# Fitting a nanobody to a DUF3077 domain-containing protein

The surface this nanobody covers on its target, a DUF3077 domain-containing protein, consists of helical stretches and a loop between them. It mixes hydrophobic, polar and positively charged side chains.

Target sequence: MRKNIPDPPASSLESFIALQDTLTQASEHVICALSVASQSVMLNPASPSSKIMRAVIHEMATVQALLAFAEEHAQMRAHLPAEPRTLH

Starting nanobody: EVQLVESGGGLVQPGGSLTLSCAASGFTFSSYDMAWYRQAPGKKRELVAGILSNSIAMYMDSVKGRFTISRDNAKNSVYLQMNSLRAEDTAVYYCAAGDEDDDGFSAGSAYWGQGTLVTVSS

A model of the two together, with the target as the first chain:
Amino acid sequence: MRKNIPDPPASSLESFIALQDTLTQASEHVICALSVASQSVMLNPASPSSKIMRAVIHEMATVQALLAFAEEHAQMRAHLPAEPRTLH
Amino acid sequence: EVQLVESGGGLVQPGGSLTLSCAASGFTFSSYDMAWYRQAPGKKRELVAGILSNSIAMYMDSVKGRFTISRDNAKNSVYLQMNSLRAEDTAVYYCAAGDEDDDGFSAGSAYWGQGTLVTVSS
């Protein structure tokens, strides 16, 4: 049984690209899950199940924020900062 | 002494736009899920849109893509931007907030505003 995620890359550059692609895909899945959960709430907003779903949405939004932080961190690693040499 | 005060209603032509505001006081606004309801003449009050304390917005299908709910915790305010208005959007619009046992997403919401009238007419 193969996973839907790609195999690990062979080089450092391919490793950074694969990480960013994986984080982007995870973020897209979370966005889709939030959209579906929101639709479920609005079908019967007053129900006890919708109150529970709103709690799930709060947790998914936390995951979304964590993924956004990870994507930013991965981008910073891909563009390893060089010390600015603007002394002239 | 929770207070919710709606404003911004008025007369607008079909296809027009209007922004509703709701100023809140008397509770910790940033911790509460908020909602907009509407009541057309002779109809029951219905949920239009909701916004969670973390700013996740939700919409009834009838308004999705046309209405945008937002909140500004610094001003203790909730907004409803209404675009592409239709005659069936004519109603009194209410801002709502919940409490520990109820929330703005239920018909038994603990706190309601006085309402602001939106009339969409050619």

Residues are numbered sequentially along each chain, not by an antibody scheme. Every structure and every change in binding here comes from computation, not measurement. Each new design is made from, and compared with, the best so far, called the working design.

## 1. S106T

The starting nanobody cannot be placed reliably, so its contacts are unknown. What happens when S106T adds a methyl group in its CDR3 loop?

The swap is predicted to be tolerated, with about the same affinity, and is not kept. Thr106 only grazes target Ala46, perhaps too lightly to matter.

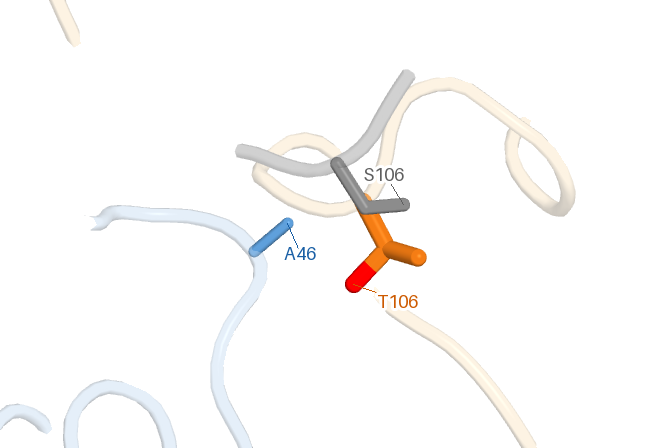
S106T beside target Ala46, with the old side chain gray, the new one orange and the target blue. The close-ups each come from a single predicted structure, whose polar contacts are dashed; the discussion ignores those that don't recur across predictions.

## 2. D33E and E100D

With contacts still unknown, what comes of lengthening a CDR1 acid, D33E, while shortening one in CDR3, E100D?

Predicted affinity is lower, so the start remains the working design. The placement stays uncertain, leaving no contacts to explain the loss.

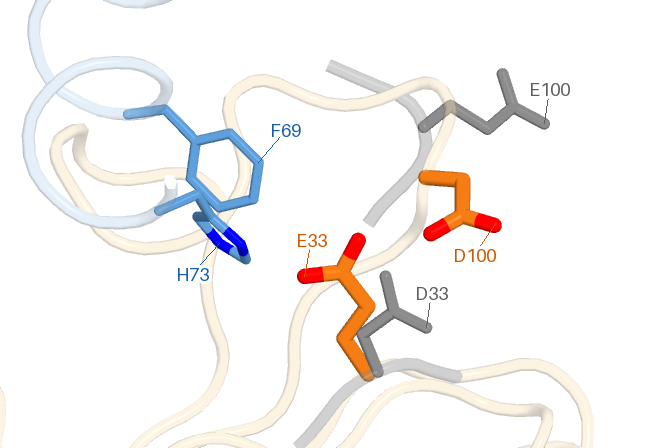
D33E and E100D with target Phe69 and His73, the old binder laid onto the new pose.

## 3. D33E and I56A

What if D33E is paired instead with I56A, which trims a CDR2 side chain whose contacts are likewise unknown?

This pair comes out ahead in the prediction and enters the working design. Glu33 forms a salt bridge with target Arg54, while Ala56 brushes target Ile57 and Ala61. Glutamate's extra reach may suit the arginine, but neither swap can be credited alone.

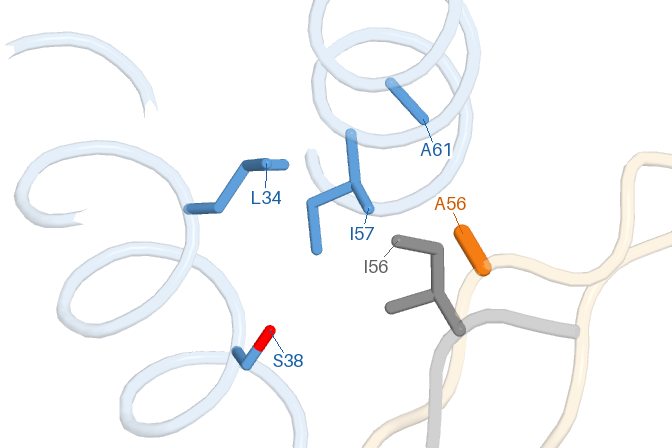
I56A with target Leu34, Ser38, Ile57 and Ala61.

## 4. G104A

Gly104 in CDR3 has no lasting contact with the target. Can G104A make a difference?

It is expected to enhance affinity and is carried forward. Ala104 makes no stable contact either, but binder Ser106 now rests against target Ala46, and the backbone hydrogen bond to target Lys51 passes from binder Asp101 to Glu100. Alanine is less flexible than glycine and may steady a useful loop shape.

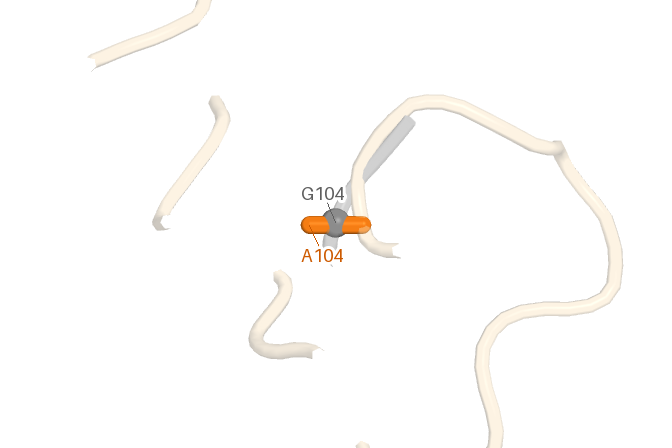
G104A, with no target residue close enough to draw.

## 5. S106G and S109A

In CDR3, Ser106 lies against target Ala46, while Ser109 has no consistent target partner. How do S106G and S109A fare?

The pair is predicted to be damaging and is dropped. Gly106 only skims target Pro45 and Ala46, and binder Phe105 loses its packing against Pro45. Removing the side chain at 106 may loosen the loop, though S109A could contribute.

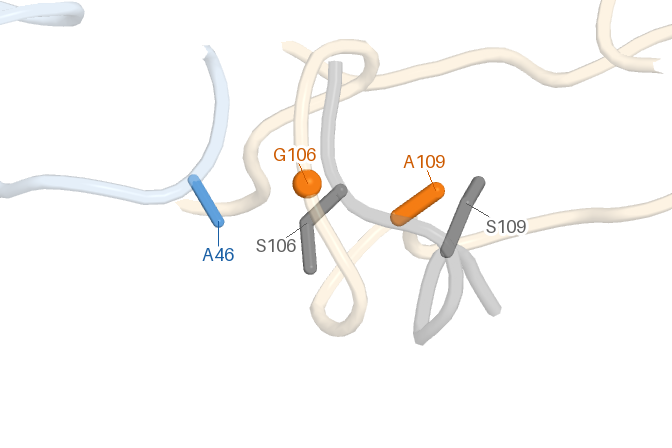
S106G and S109A with target Ala46.

## 6. E33D and D103F

Binder Glu33 and Asp103 both form salt bridges with target Arg54. What follows when E33D shortens one and D103F makes the other aromatic?

Predicted affinity is far lower, and the working design stands. The nanobody can no longer be placed with confidence, plausibly because both partners of the arginine are disturbed at once.

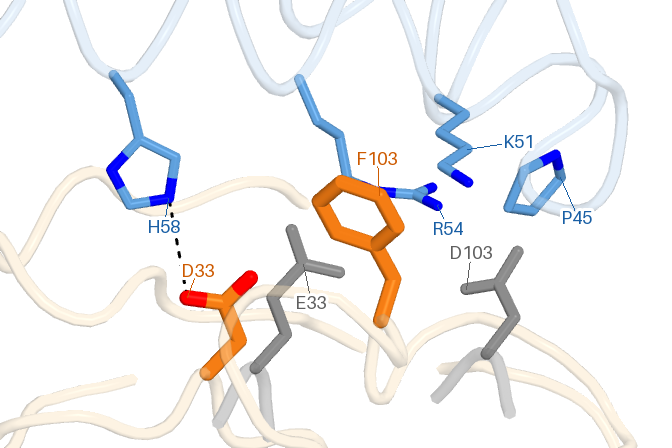
D103F and E33D with target Pro45, Lys51, Arg54 and His58.

## 7. E33D and A56I

Binder Glu33 pairs with target Arg54, and Ala56 lightly meets target Ile57 and Ala61. What if E33D and A56I restore the starting residues?

The reversal comes out behind in the prediction and is set aside. Ile56 packs against target Ile57 and Ala61, binder Met60 gains target Met42, and binder Met58 shifts from target Arg54 to Ile57. However, Asp33 lacks the salt bridge, and binder Ser53 and Asn54 lose their hydrogen bonds to target His58. The added packing apparently cannot replace these polar links.

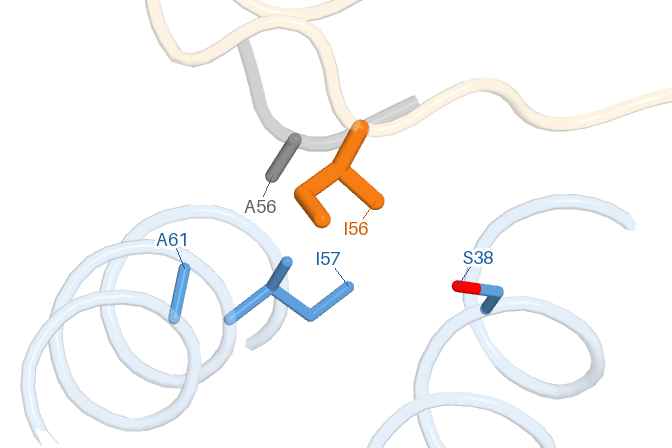
A56I with target Ser38, Ile57 and Ala61.

## 8. E33Q and E100D

Binder Glu33 bridges to target Arg54, while the backbone of Glu100 bonds to target Lys51. What is the effect of E33Q with E100D?

The swaps are expected to reduce affinity sharply and are not kept. No reliable pose emerges. Neutral glutamine cannot form a salt bridge, but E100D, also present in design 2, may share the blame.

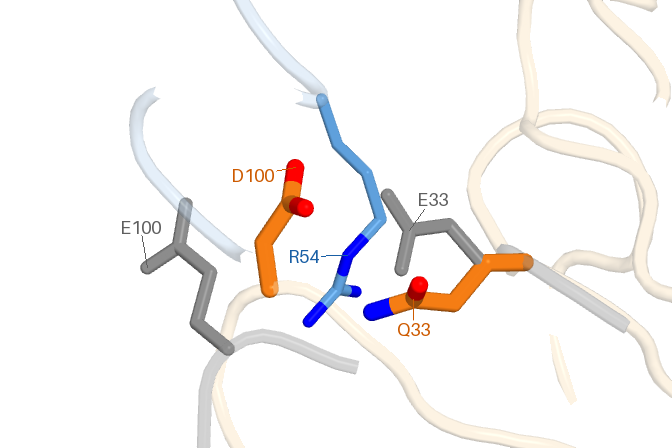
E100D and E33Q with target Arg54, the variant laid onto the earlier design's pose.

## 9. N54S

Asn54 in CDR2 leans on target His58 and hydrogen-bonds to its backbone. How does the smaller polar side chain of N54S compare?

It falls far behind in the prediction, so asparagine stays. Ser54 makes only glancing contact with target His58 and Ala61, and binder Met58 stops packing against target Arg54. Serine is probably too short to keep the hydrogen bond.

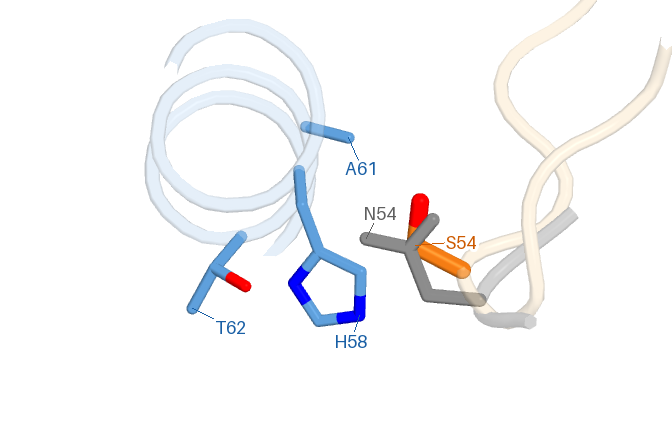
N54S with target His58, Ala61 and Thr62.

## 10. M58W

Met58 in CDR2 nestles among target Ser38, Val41, Met42 and Arg54. What does the larger hydrophobic surface of M58W bring?

The swap is predicted to be severely damaging and is discarded. The pose becomes uncertain, suggesting that a rigid, bulky ring cannot fit where flexible methionine does.

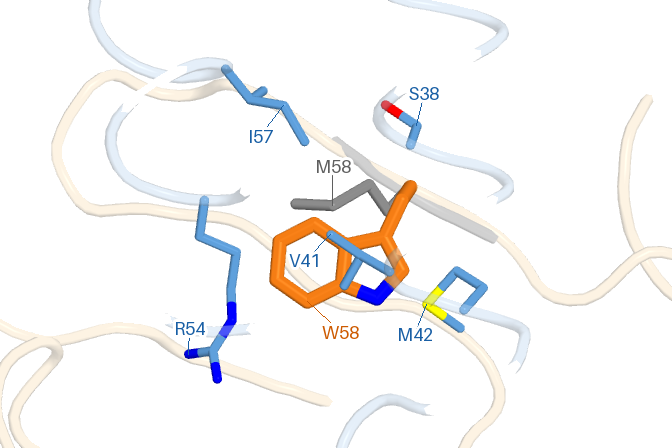
M58W with target Ser38, Val41, Met42, Arg54 and Ile57, the variant laid onto the earlier design's pose.

## 11. S53T and D102G

Ser53 in CDR2 hydrogen-bonds to target His58, while Asp102 in CDR3 has no persistent target contact. Where do S53T and D102G lead?

Predicted affinity is higher, and both swaps join the working design. Yet Thr53 merely brushes His58, Gly102 gains no stable partner, and binder Met58 loses its packing against target Arg54. The contacts do not explain this gain.

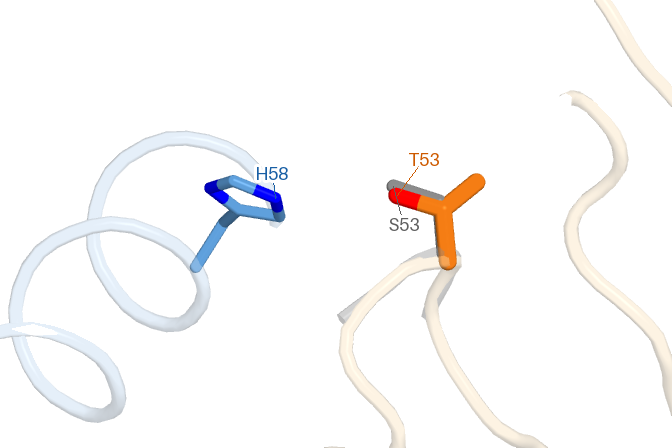
S53T with target His58.

## 12. F105Y

Phe105 in CDR3 sits against target Val41, Pro45 and Arg54. What happens when F105Y adds a hydroxyl?

This is expected to reduce affinity, so phenylalanine remains. Tyr105 keeps Pro45 and Arg54 and gains a backbone-to-backbone hydrogen bond with target Ala46, while binder Met58 picks up target Ile57. The ring loses Val41, however, perhaps because a hydroxyl suits that hydrophobic spot poorly.

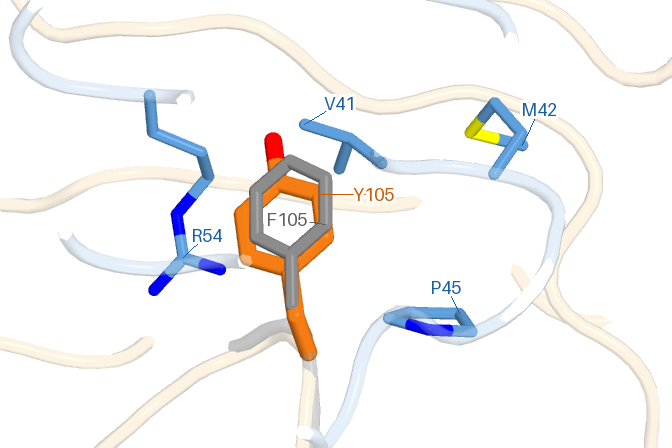
F105Y with target Val41, Met42, Pro45 and Arg54.

## 13. N54R and F105P

Binder Asn54 holds target His58, and Phe105 covers target Val41, Pro45 and Arg54. How does the design respond to N54R with F105P?

It comes out far behind in the prediction, has no dependable placement and is dropped. Arginine may be too long for asparagine's role, while proline removes the aromatic ring and constrains the backbone. Either could be responsible.

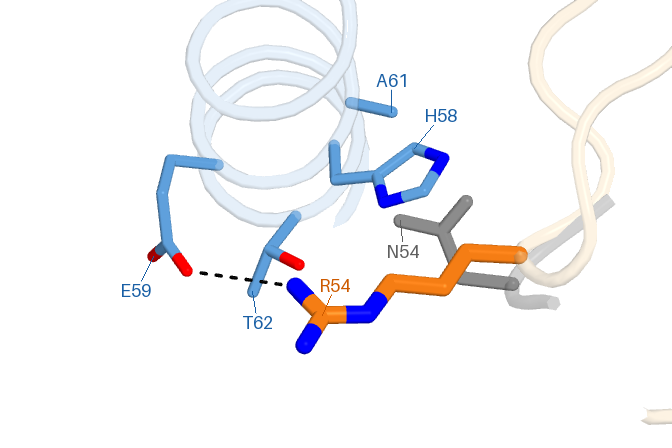
N54R with target His58, Glu59, Ala61 and Thr62.

## 14. L52S and S106M

Leu52 in CDR2 presses against target Arg54, Ile57 and His58, and binder Ser106 against target Ala46. What do L52S and S106M do together?

Predicted affinity drops steeply, and neither swap is kept. The pose is unresolved. Serine may leave a gap where leucine packed, though methionine could also crowd the target loop.

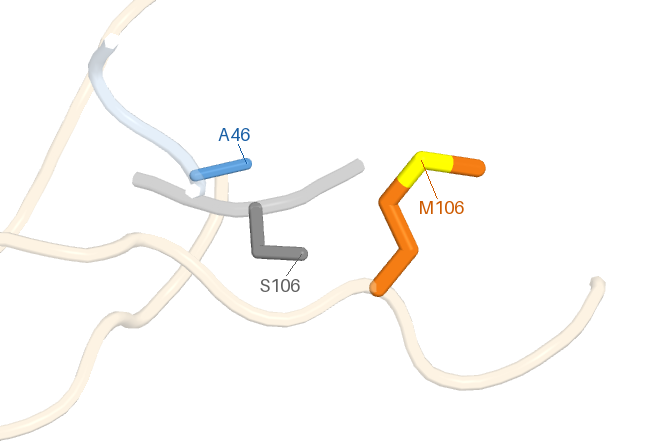
S106M with target Ala46, the variant laid onto the earlier design's pose.

## 15. L52Y and M58V

Binder Leu52 meets target Arg54, Ile57 and His58, while Met58 covers target Ser38, Val41 and Met42. What if L52Y and M58V redistribute their bulk?

The combination is predicted to be highly damaging, leaving the working design unchanged. No trustworthy pose results. Tyrosine may be too large, valine too short, or both.

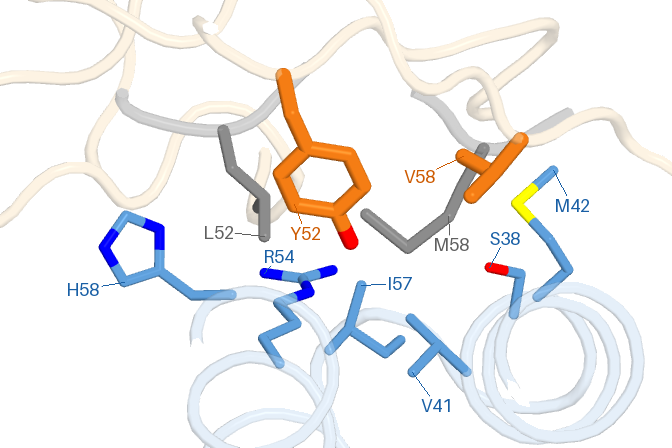
M58V and L52Y with target Ser38, Val41, Met42, Arg54, Ile57 and His58.

## 16. L52S and Y59E

In CDR2, Tyr59 just grazes target Met42, whereas Leu52 lies against target Arg54, Ile57 and His58. How does L52S fare alongside Y59E?

Predicted affinity is much lower, and the pair is set aside. As in design 14, the placement is uncertain, which points toward the loss of leucine without isolating it.

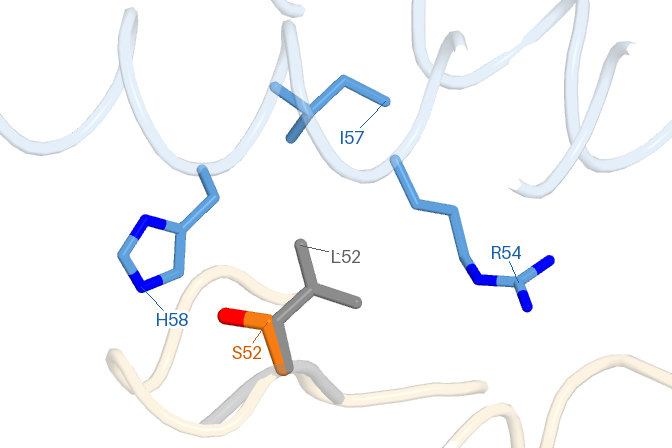
L52S with target Arg54, Ile57 and His58, the variant laid onto the earlier design's pose.

## 17. A57T and D103E

Ala57 in CDR2 skims target Ser38, while Asp103 in CDR3 rests on target Lys51 and forms a salt bridge with target Arg54. What comes of enlarging both through A57T and D103E?

The swaps are expected to reduce affinity greatly and are not kept. Thr57 still only skims Ser38, but Glu103 has no lasting target contact. Binder Phe105 loses target Val41, although binder Met58 gains target Arg54 and Ile57. The lost salt bridge is a likely cause, suggesting that length matters as well as charge, but A57T may contribute.

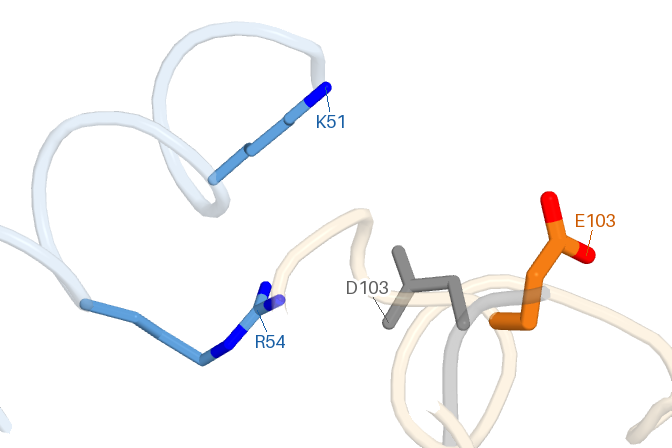
D103E with target Lys51 and Arg54.

## What this target wants from a binder

Design 11 is the best overall, carrying D33E, S53T, I56A, D102G and G104A. It comes out far ahead of the start in the prediction, and its interface is modelled with moderate confidence.

Final nanobody: EVQLVESGGGLVQPGGSLTLSCAASGFTFSSYEMAWYRQAPGKKRELVAGILTNSAAMYMDSVKGRFTISRDNAKNSVYLQMNSLRAEDTAVYYCAAGDEDGDAFSAGSAYWGQGTLVTVSS

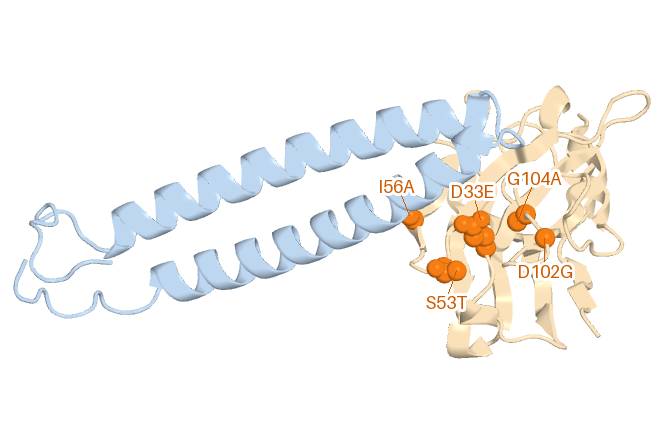
The final complex, with the target pale blue, the binder pale orange and side chains that differ from the start as orange spheres.

The predictions favor acids of particular lengths around target Arg54: glutamate at binder position 33 and aspartate at 103. They also favor asparagine at binder position 54, bonded to the backbone of target His58.

Hydrophobic side chains of matching shape complete the modelled interface. Binder Leu52 lies on target Arg54, Ile57 and His58, Met58 on target Ser38, Val41 and Met42, and Phe105 on target Val41, Pro45 and Arg54. Framework Leu47, never varied, meets target Met42 and Pro45. In CDR3, alanine is preferred to glycine at 104, with a small serine at 106 against target Ala46.

On the binder, single swaps argue against serine at 54, tryptophan at 58 and tyrosine at 105. Less directly, paired swaps warn against replacing Leu52 or altering either acid. The predictions favor preserving the salt bridges and the Asn54 hydrogen bond over trading them for extra packing.